Engineer: The target is a STAS domain-containing protein from Actinomycetota.

Target sequence: MIEIATSPATTTLVITGDLDLAERDQFPEIAARVVGLRRQLLVIDMCAVTFMDSTGAAFLISLADSGRKRGGATVLRGTSDRDLFVLEVCGALDLFRIDRAHRCTDEFPLQGSTS

Starting minibinder sequence: DEELKEEARELAEELGNPEVKYLADNRIEAIELETDPGFRETLIDVLRGIAKYMKREIRRQRRRNHN

Predicted complex (target, then binder):
Amino acid sequence: MIEIATSPATTTLVITGDLDLAERDQFPEIAARVVGLRRQLLVIDMCAVTFMDSTGAAFLISLADSGRKRGGATVLRGTSDRDLFVLEVCGALDLFRIDRAHRCTDEFPLQGSTS
Amino acid sequence: DEELKEEARELAEELGNPEVKYLADNRIEAIELETDPGFRETLIDVLRGIAKYMKREIRRQRRRNHN
Repeated sequence: MIEIATSPATTTLVITGDLDLAERDQFPEIAARVVGLRRQLLVIDMCAVTFMDSTGAAFLISLADSGRKRGGATVLRGTSDRDLFVLEVCGALDLFRIDRAHRCTDEFPLQGSTS
Repeated sequence: DEELKEEARELAEELGNPEVKYLADNRIEAIELETDPGFRETLIDVLRGIAKYMKREIRRQRRRNHN
């Protein structure tokens, strides 16, 4: 599920669940909406993303590339190490600002982790 | 783009990394299914990125294996 929130300066995409080939039918339409909003900042919130493949990465890359061409910036927050690996394999990690300070809210933290 | 797809398949087989092969195959399949010209172009550019990554990794493997 992909939700779009806007403020005068920012478009925020909140992605929940899988971001992959199976979800691809919605990608061109959402990308067109984000481009049409023409905000200076795009924030992509991946805190609730459970899986991403190279199709999901291509979607994110298309958003970042469109924003860059308009002088805008794209921020990723809530990324896993695997999400970053997928973007690296796709050759596009440098298109994004990675917000490592963002703390995702998680109602069900892993139990049994050593402290 | 058919030449790129074939090159990517060959590189994935040579590299032998299952996760990278999965990502490359996933990209090729998406290109074949996509009807929007703008997004299809992005998918092709991503496949070029994956191919470049694989070439770099194969060179790294060869250096380790032959040195």

Analyst: Every structure and every change in binding discussed here is a prediction, not a measurement.

Engineer: As a first step, can I order V20S/L23M/R27K/D36L in the binder without worrying about losing binding?

Analyst: No, predicted binding drops sharply, so the parent sequence stays. The binder's Leu23 lies against the target's Asp53, Ser54, Val86 and Val89, while binder Arg27 hydrogen-bonds to target Ser54 and Thr55. Binder Val20 and Asp36 only graze the surface. The variant has no reliable placement, and no single mutation can be blamed.

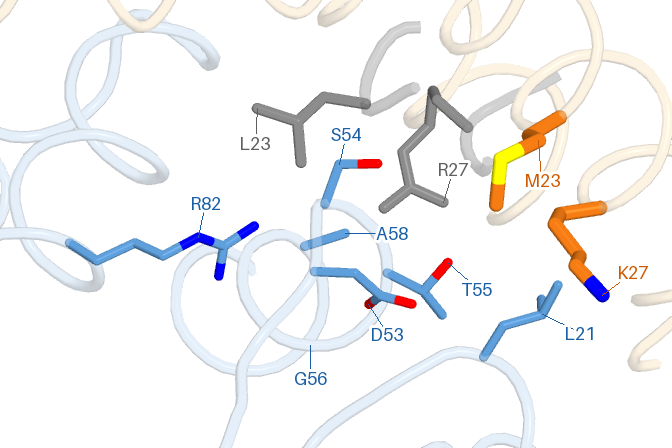
L23M/R27K overlaid on the parent's pose near target Asp53, Ser54 and Thr55, with old side chains gray, new ones orange and target residues blue. Dashes in these pictures mark polar contacts in a single prediction; the text goes by what most predictions agree on, which may be fewer bonds.

Engineer: What is the expected binding outcome of L43F/V46R?

Analyst: Probably greatly diminished binding. In the binder's third helix, Val46 rests on target Ala58 and Cys90, and binder Leu43 skims that same alanine. No dependable complex emerges. A long, charged arginine plausibly suits this nonpolar patch poorly, though the bulkier phenylalanine may contribute.

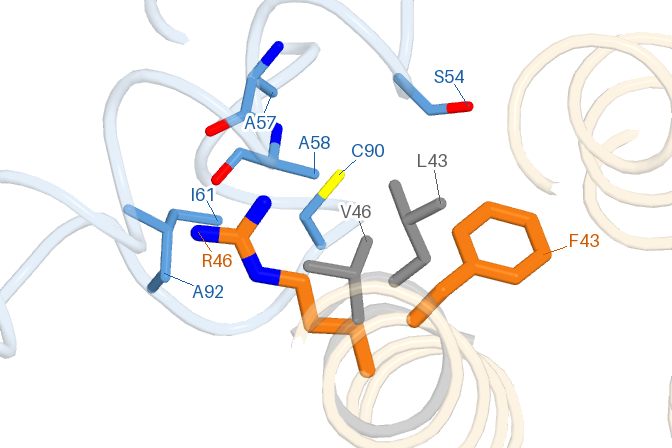
L43F/V46R overlaid on the parent's pose near target Ala58, Ile61 and Cys90.

Engineer: Does E19D/E29Q/E34V/F39Y favour binding or disfavour it?

Analyst: Disfavours it, by the prediction. The binder's shorter Asp19 still touches target Phe85 but loses the salt bridge to Arg82. Binder Tyr39 keeps target Phe27 and hydrogen-bonds to the Thr55 backbone, but gives up Ala58 and Phe59. Either loss could matter. Binder Gln29 holds the contact with target Leu21, and binder position 34 stays peripheral.

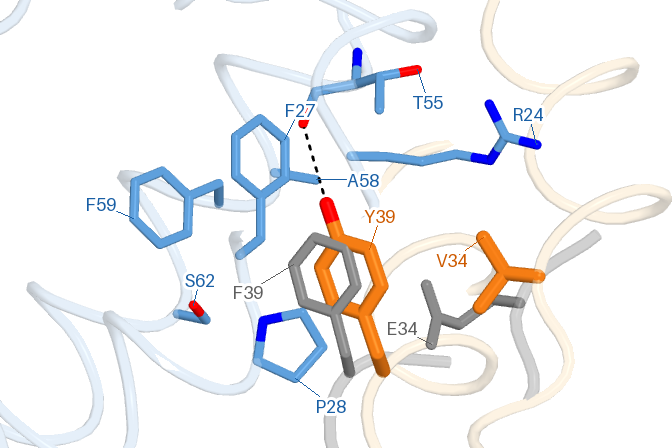
E34V/F39Y with target Arg24, Phe27, Thr55, Ala58 and Phe59.

Engineer: Can I order I50V/Y53I without risking binding?

Analyst: No, binding is expected to fall steeply. The binder's Ile50 covers target Val89 and Cys90, and binder Tyr53 leans on the same valine. Both replacements are nonpolar but smaller, so they may leave this patch underfilled, although the variant's position is too uncertain to confirm that.

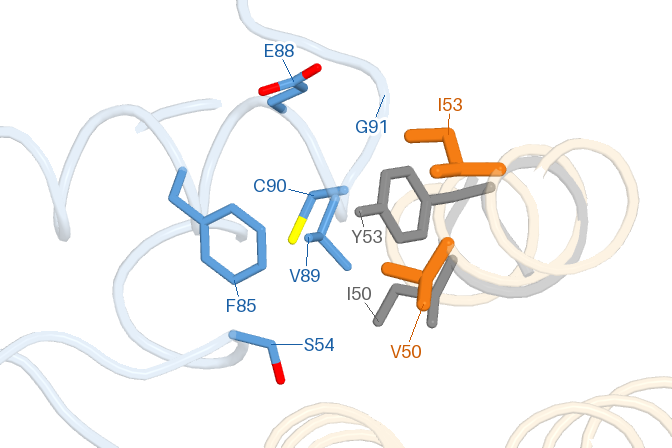
I50V/Y53I overlaid on the parent's pose near target Glu88, Val89 and Cys90.

Engineer: What should I expect from E19V/L23N?

Analyst: Much weaker predicted binding, with no settled pose. Valine cannot reproduce the salt bridge from binder Glu19 to target Arg82. Asparagine puts a short polar group where binder Leu23 meets target Val86 and Val89. This step cannot separate the two effects.

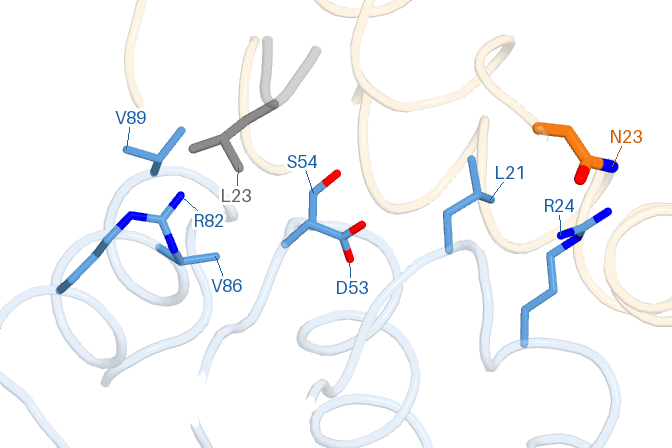
L23N overlaid on the parent's pose near target Asp53, Ser54, Val86 and Val89.

Engineer: Does L33Q/F39L favour binding or disfavour it?

Analyst: Disfavours it in the model. Binder Leu33 lies along target Arg24, which glutamine only brushes. Binder Phe39 nestles among target Phe27, Ala58 and Phe59, whereas leucine finds no lasting contact, suggesting that the ring's reach matters. Nearby, binder Thr42 loses target Ala58 and Ser62.

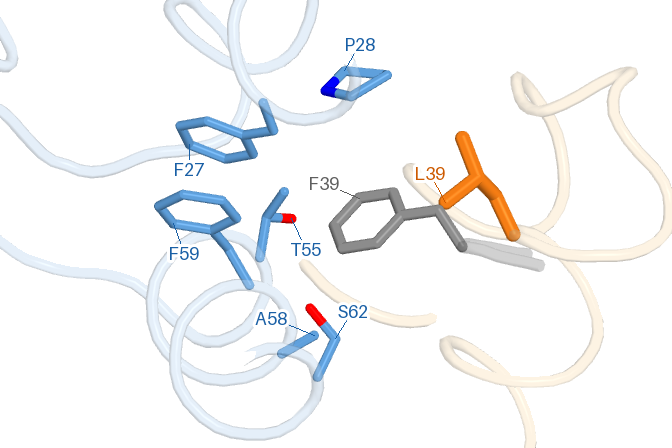
F39L with target Phe27, Ala58, Phe59 and Ser62.

Engineer: Can I order E19D/N26L/L33H/F39M and expect to keep binding?

Analyst: No, a large loss is predicted, and the binder cannot be placed with confidence. Its Asn26 hydrogen-bonds to target Asp53, Ser54 and Thr55, which a leucine side chain cannot do. The other mutations alter the partners of target Arg82, Arg24 and Phe27, so the damage may be shared.

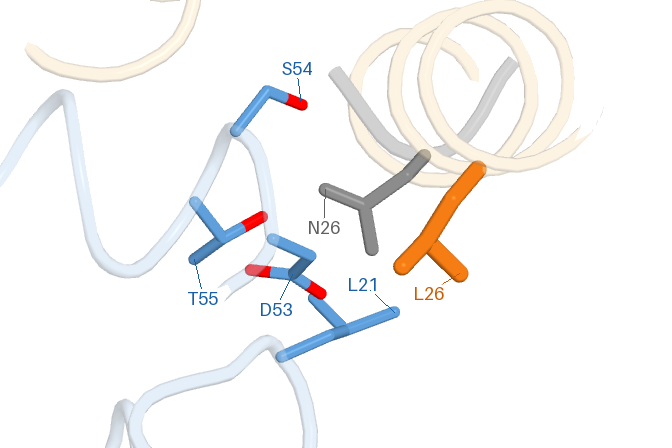
N26L with target Leu21, Asp53, Ser54 and Thr55.

Engineer: What is the expected binding outcome of N26R/D36L?

Analyst: Probably far weaker binding, with no trustworthy structure. Arginine can form hydrogen bonds, but may be too long to replace binder Asn26 against the backbone of target Ser54 and Thr55. Binder Asp36 hardly reaches target Pro28, though its mutation cannot be excluded as a cause.

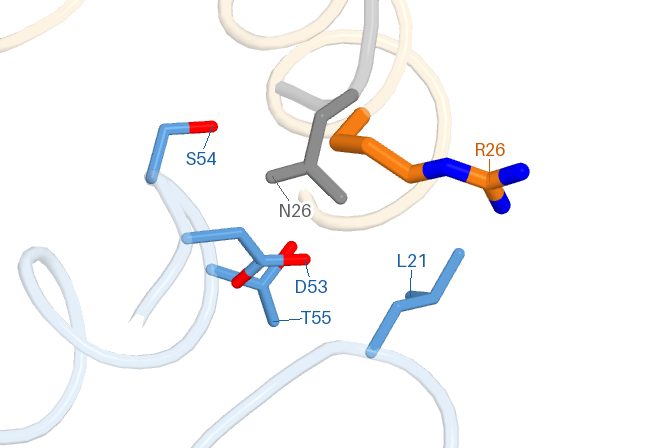
N26R with target Leu21, Asp53, Ser54 and Thr55.

Engineer: Does E19L/V20T/F39T/V46E help binding or hinder it?

Analyst: It is predicted to hinder it severely. These mutations remove the binder's charged partner for target Arg82 and its ring beside target Phe27 and Phe59. They also put an acid where binder Val46 meets target Ala58 and Cys90. Burying that charge could be costly, but there is no credible pose to inspect.

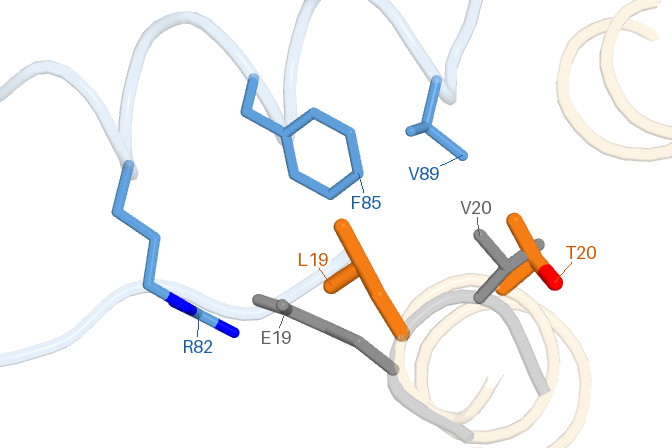
E19L/V20T overlaid on the parent's pose near target Arg82, Phe85 and Val89.

Engineer: Can I order L23T/A30Y/D36E/G49M without worrying about losing binding?

Analyst: No, computed binding falls a long way, and the docking is unresolved. Threonine shortens the reach of binder position 23 toward target Val86 and Val89. Binder Ala30 sits on target Thr55, and binder Gly49 lies near target Cys90, so large replacements may crowd the interface.

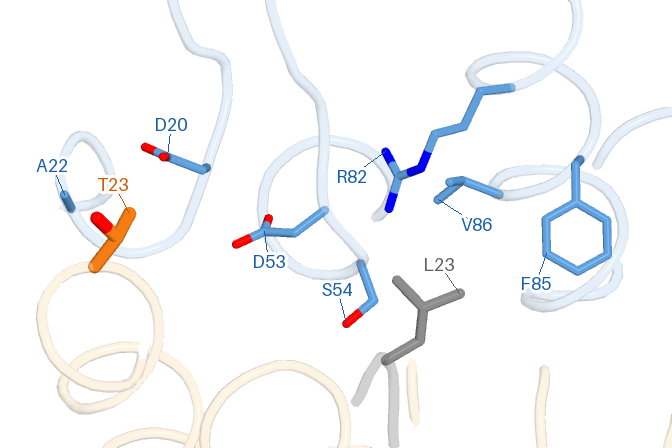
L23T overlaid on the parent's pose near target Asp53, Ser54 and Val86.

Engineer: What binding outcome is expected for Y22F/D36N/I44V/G49S?

Analyst: Improved binding is predicted, and this becomes the parent sequence. Binder Phe22 keeps the tyrosine's contact with target Phe51 and adds Asp53. Binder Ser49 settles against target Cys90, which glycine scarcely reached. Binder Asn36 and Val44 have no persistent target contact, and binder Thr42 loses target Ala58. The added packing may explain the gain, but no mutation is isolated.

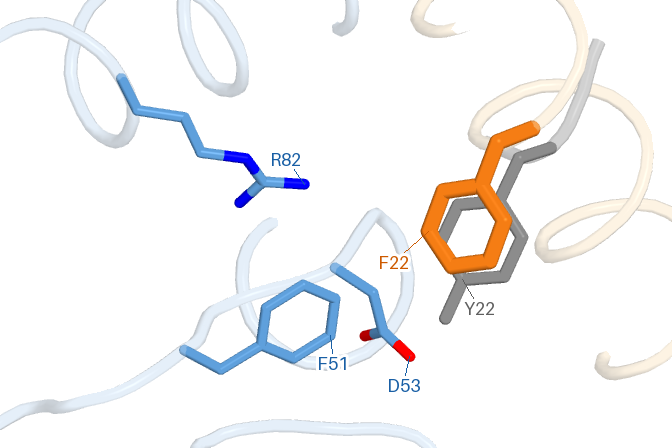
Y22F with target Phe51, Asp53 and Arg82.

Engineer: Does R9E/R27A favour binding or disfavour it?

Analyst: Strongly favours it in the prediction, so both mutations join the parent sequence. Binder Ala27 gives up the arginine's hydrogen bonds to target Ser54 and Thr55. Yet the binder's Ala30 and Phe39 gain packing on target Thr55, and binder Thr42 regains target Ala58. Removing a bulky side chain may let the helices seat more closely. Binder Glu9, in the first helix, makes no stable target contact, but could contribute through charge or folding.

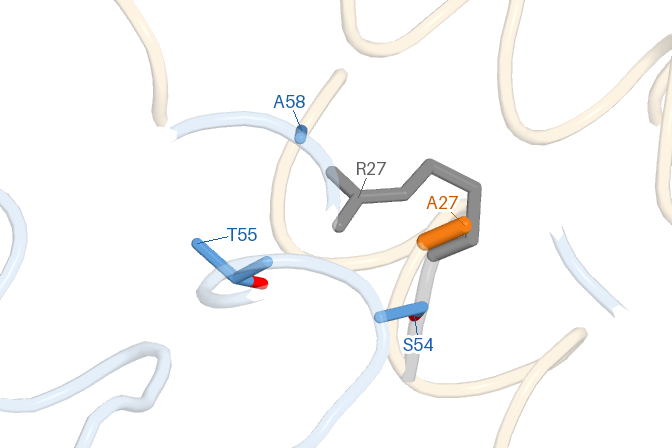
R27A with target Ser54, Thr55 and Ala58.

Engineer: Can I order L23F/N26M on that parent sequence without losing binding?

Analyst: No, predicted binding drops. Binder Phe23 reaches target Arg82 and Phe85 but leaves Asp53. Binder Met26 loses the asparagine's hydrogen bonds to target Asp53, Ser54 and Thr55, and the binder's Val20 and Phe22 also shed packing. The new contacts apparently do not make up for those lost.

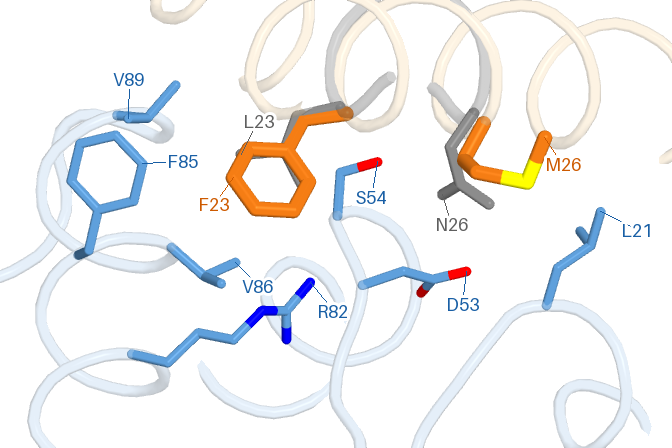
L23F/N26M with target Asp53, Ser54, Arg82, Phe85 and Val89.

Engineer: What is the expected binding outcome of V46T/I50M?

Analyst: Probably unchanged binding, so the parent sequence stays. Binder Thr46 keeps target Cys90 but loses Ala58, while binder Met50 retains target Val89 and Cys90 and adds Ser54. Threonine's valine-like shape and methionine's nonpolar length seem to preserve enough coverage.

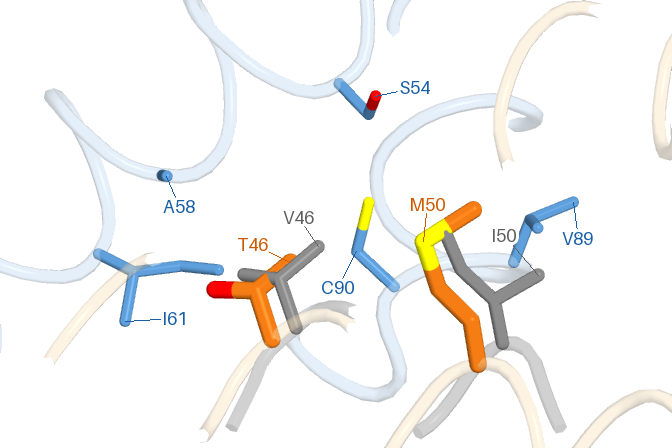
V46T/I50M with target Ser54, Ala58, Val89 and Cys90.

Engineer: Does L23G/F39Q favour binding or disfavour it?

Analyst: Heavily disfavours it in the model, leaving no convincing complex. Glycine removes the binder side chain lying on target Val86 and Val89. Glutamine replaces the ring against target Phe27, Thr55, Ala58 and Phe59. This step probably strips nonpolar packing from both patches at once.

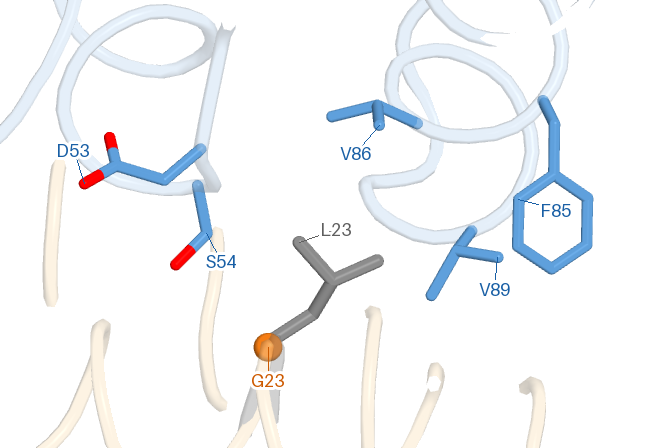
L23G overlaid on the parent's pose near target Asp53, Val86 and Val89.

Engineer: Can I order L23Q/S49T without worrying about losing binding?

Analyst: Yes, predicted binding holds steady, though neither mutation is carried forward. Binder Gln23 loses target Val89 but still meets Asp53 and Val86, and adds a hydrogen bond to the Ser54 backbone. Binder Thr49 only skims target Cys90. Glutamine may have a reach that the earlier asparagine lacked, but the parent sequence and accompanying mutations differ too.

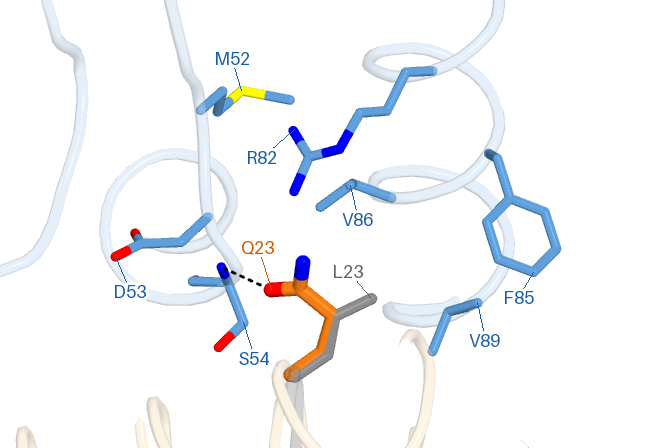
L23Q with target Asp53, Ser54, Val86 and Val89.

Engineer: What should I expect from F22Y/N36L?

Analyst: About the same predicted binding, so the parent sequence stands. Restoring binder Tyr22 keeps target Phe51 and drops Asp53, while binder Leu36 touches target Pro28 just as asparagine does in the current parent. This suggests caution in crediting the earlier gain to Y22F alone.

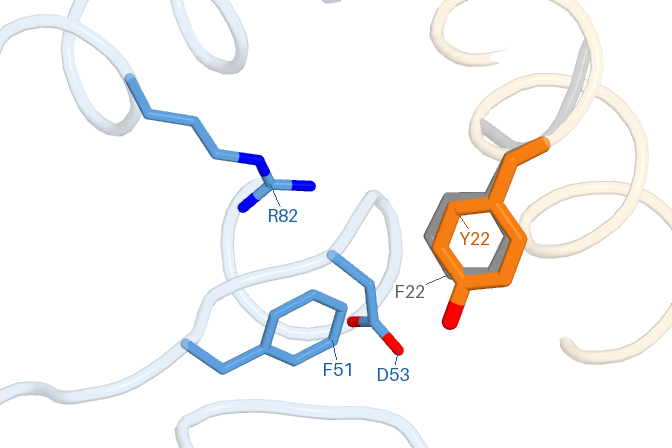
F22Y with target Phe51, Asp53 and Arg82.

Engineer: Does E19K/N26D favour binding or disfavour it?

Analyst: Neither, it seems from the prediction, and the parent sequence is kept. Binder Lys19 loses the salt bridge to target Arg82. Binder Asp26 brings a like charge near target Asp53, but preserves hydrogen bonds to target Thr55 and the Ser54 backbone, perhaps because it shares asparagine's shape. The contacts do not explain why the charge changes cost so little.

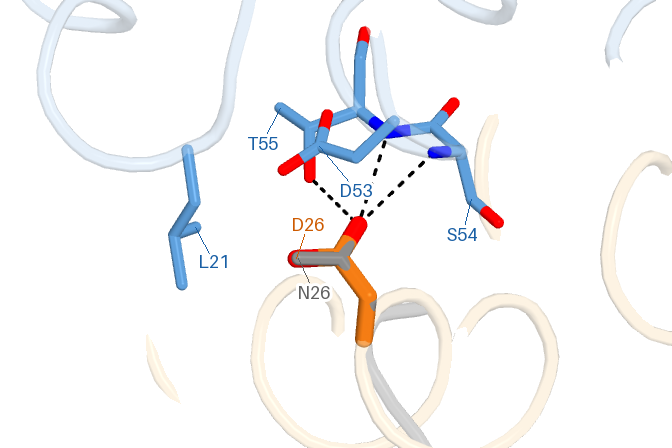
N26D with target Leu21, Asp53, Ser54 and Thr55.

Engineer: Which design comes out best overall?

Analyst: The one carrying R9E/Y22F/R27A/D36N/I44V/G49S, with far better predicted binding than the start and a confidently modelled interface.

Final sequence: DEELKEEAEELAEELGNPEVKFLADNAIEAIELETNPGFRETLVDVLRSIAKYMKREIRRQRRRNHN

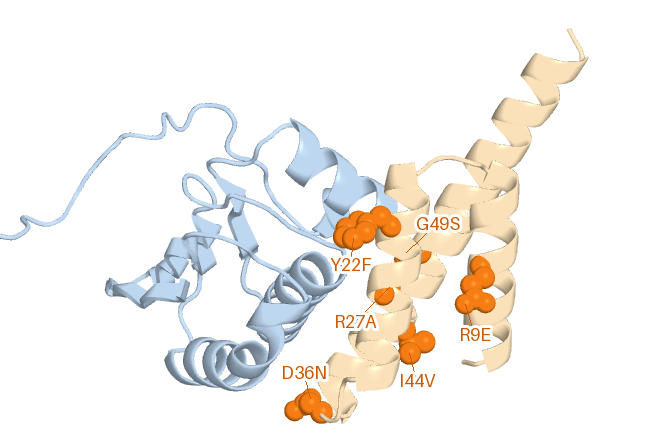
The whole final complex, with the target pale blue, the binder pale orange and side chains that differ from the start as orange spheres.

Engineer: What does this target want from a binder?

Analyst: The predictions favour two closely seated helices, with nonpolar packing around a compact polar site. In the binder's second helix, position 26 suits a short hydrogen-bonding side chain, asparagine or aspartate, against target Ser54 and Thr55. Binder position 23 suits leucine, or tolerates glutamine, against target Asp53 and Val86, and either phenylalanine or tyrosine at 22 covers target Phe51. Alanine at binder position 27 is favoured together with Glu9, while the salt bridge from binder Glu19 appears dispensable.

In the third helix, the predictions favour binder Phe39 against target Phe27, Ala58 and Phe59, and a valine-sized residue at 46 beside target Cys90. Isoleucine or methionine at binder position 50, with Tyr53, covers target Val89, and a small residue fits at binder position 49.

The binder changes to avoid are replacing Phe39, putting a charge at 46, making 26 long or nonpolar, and shrinking 23 or the pair at 50 and 53. Every step combines mutations, so these preferences for individual positions remain inferences.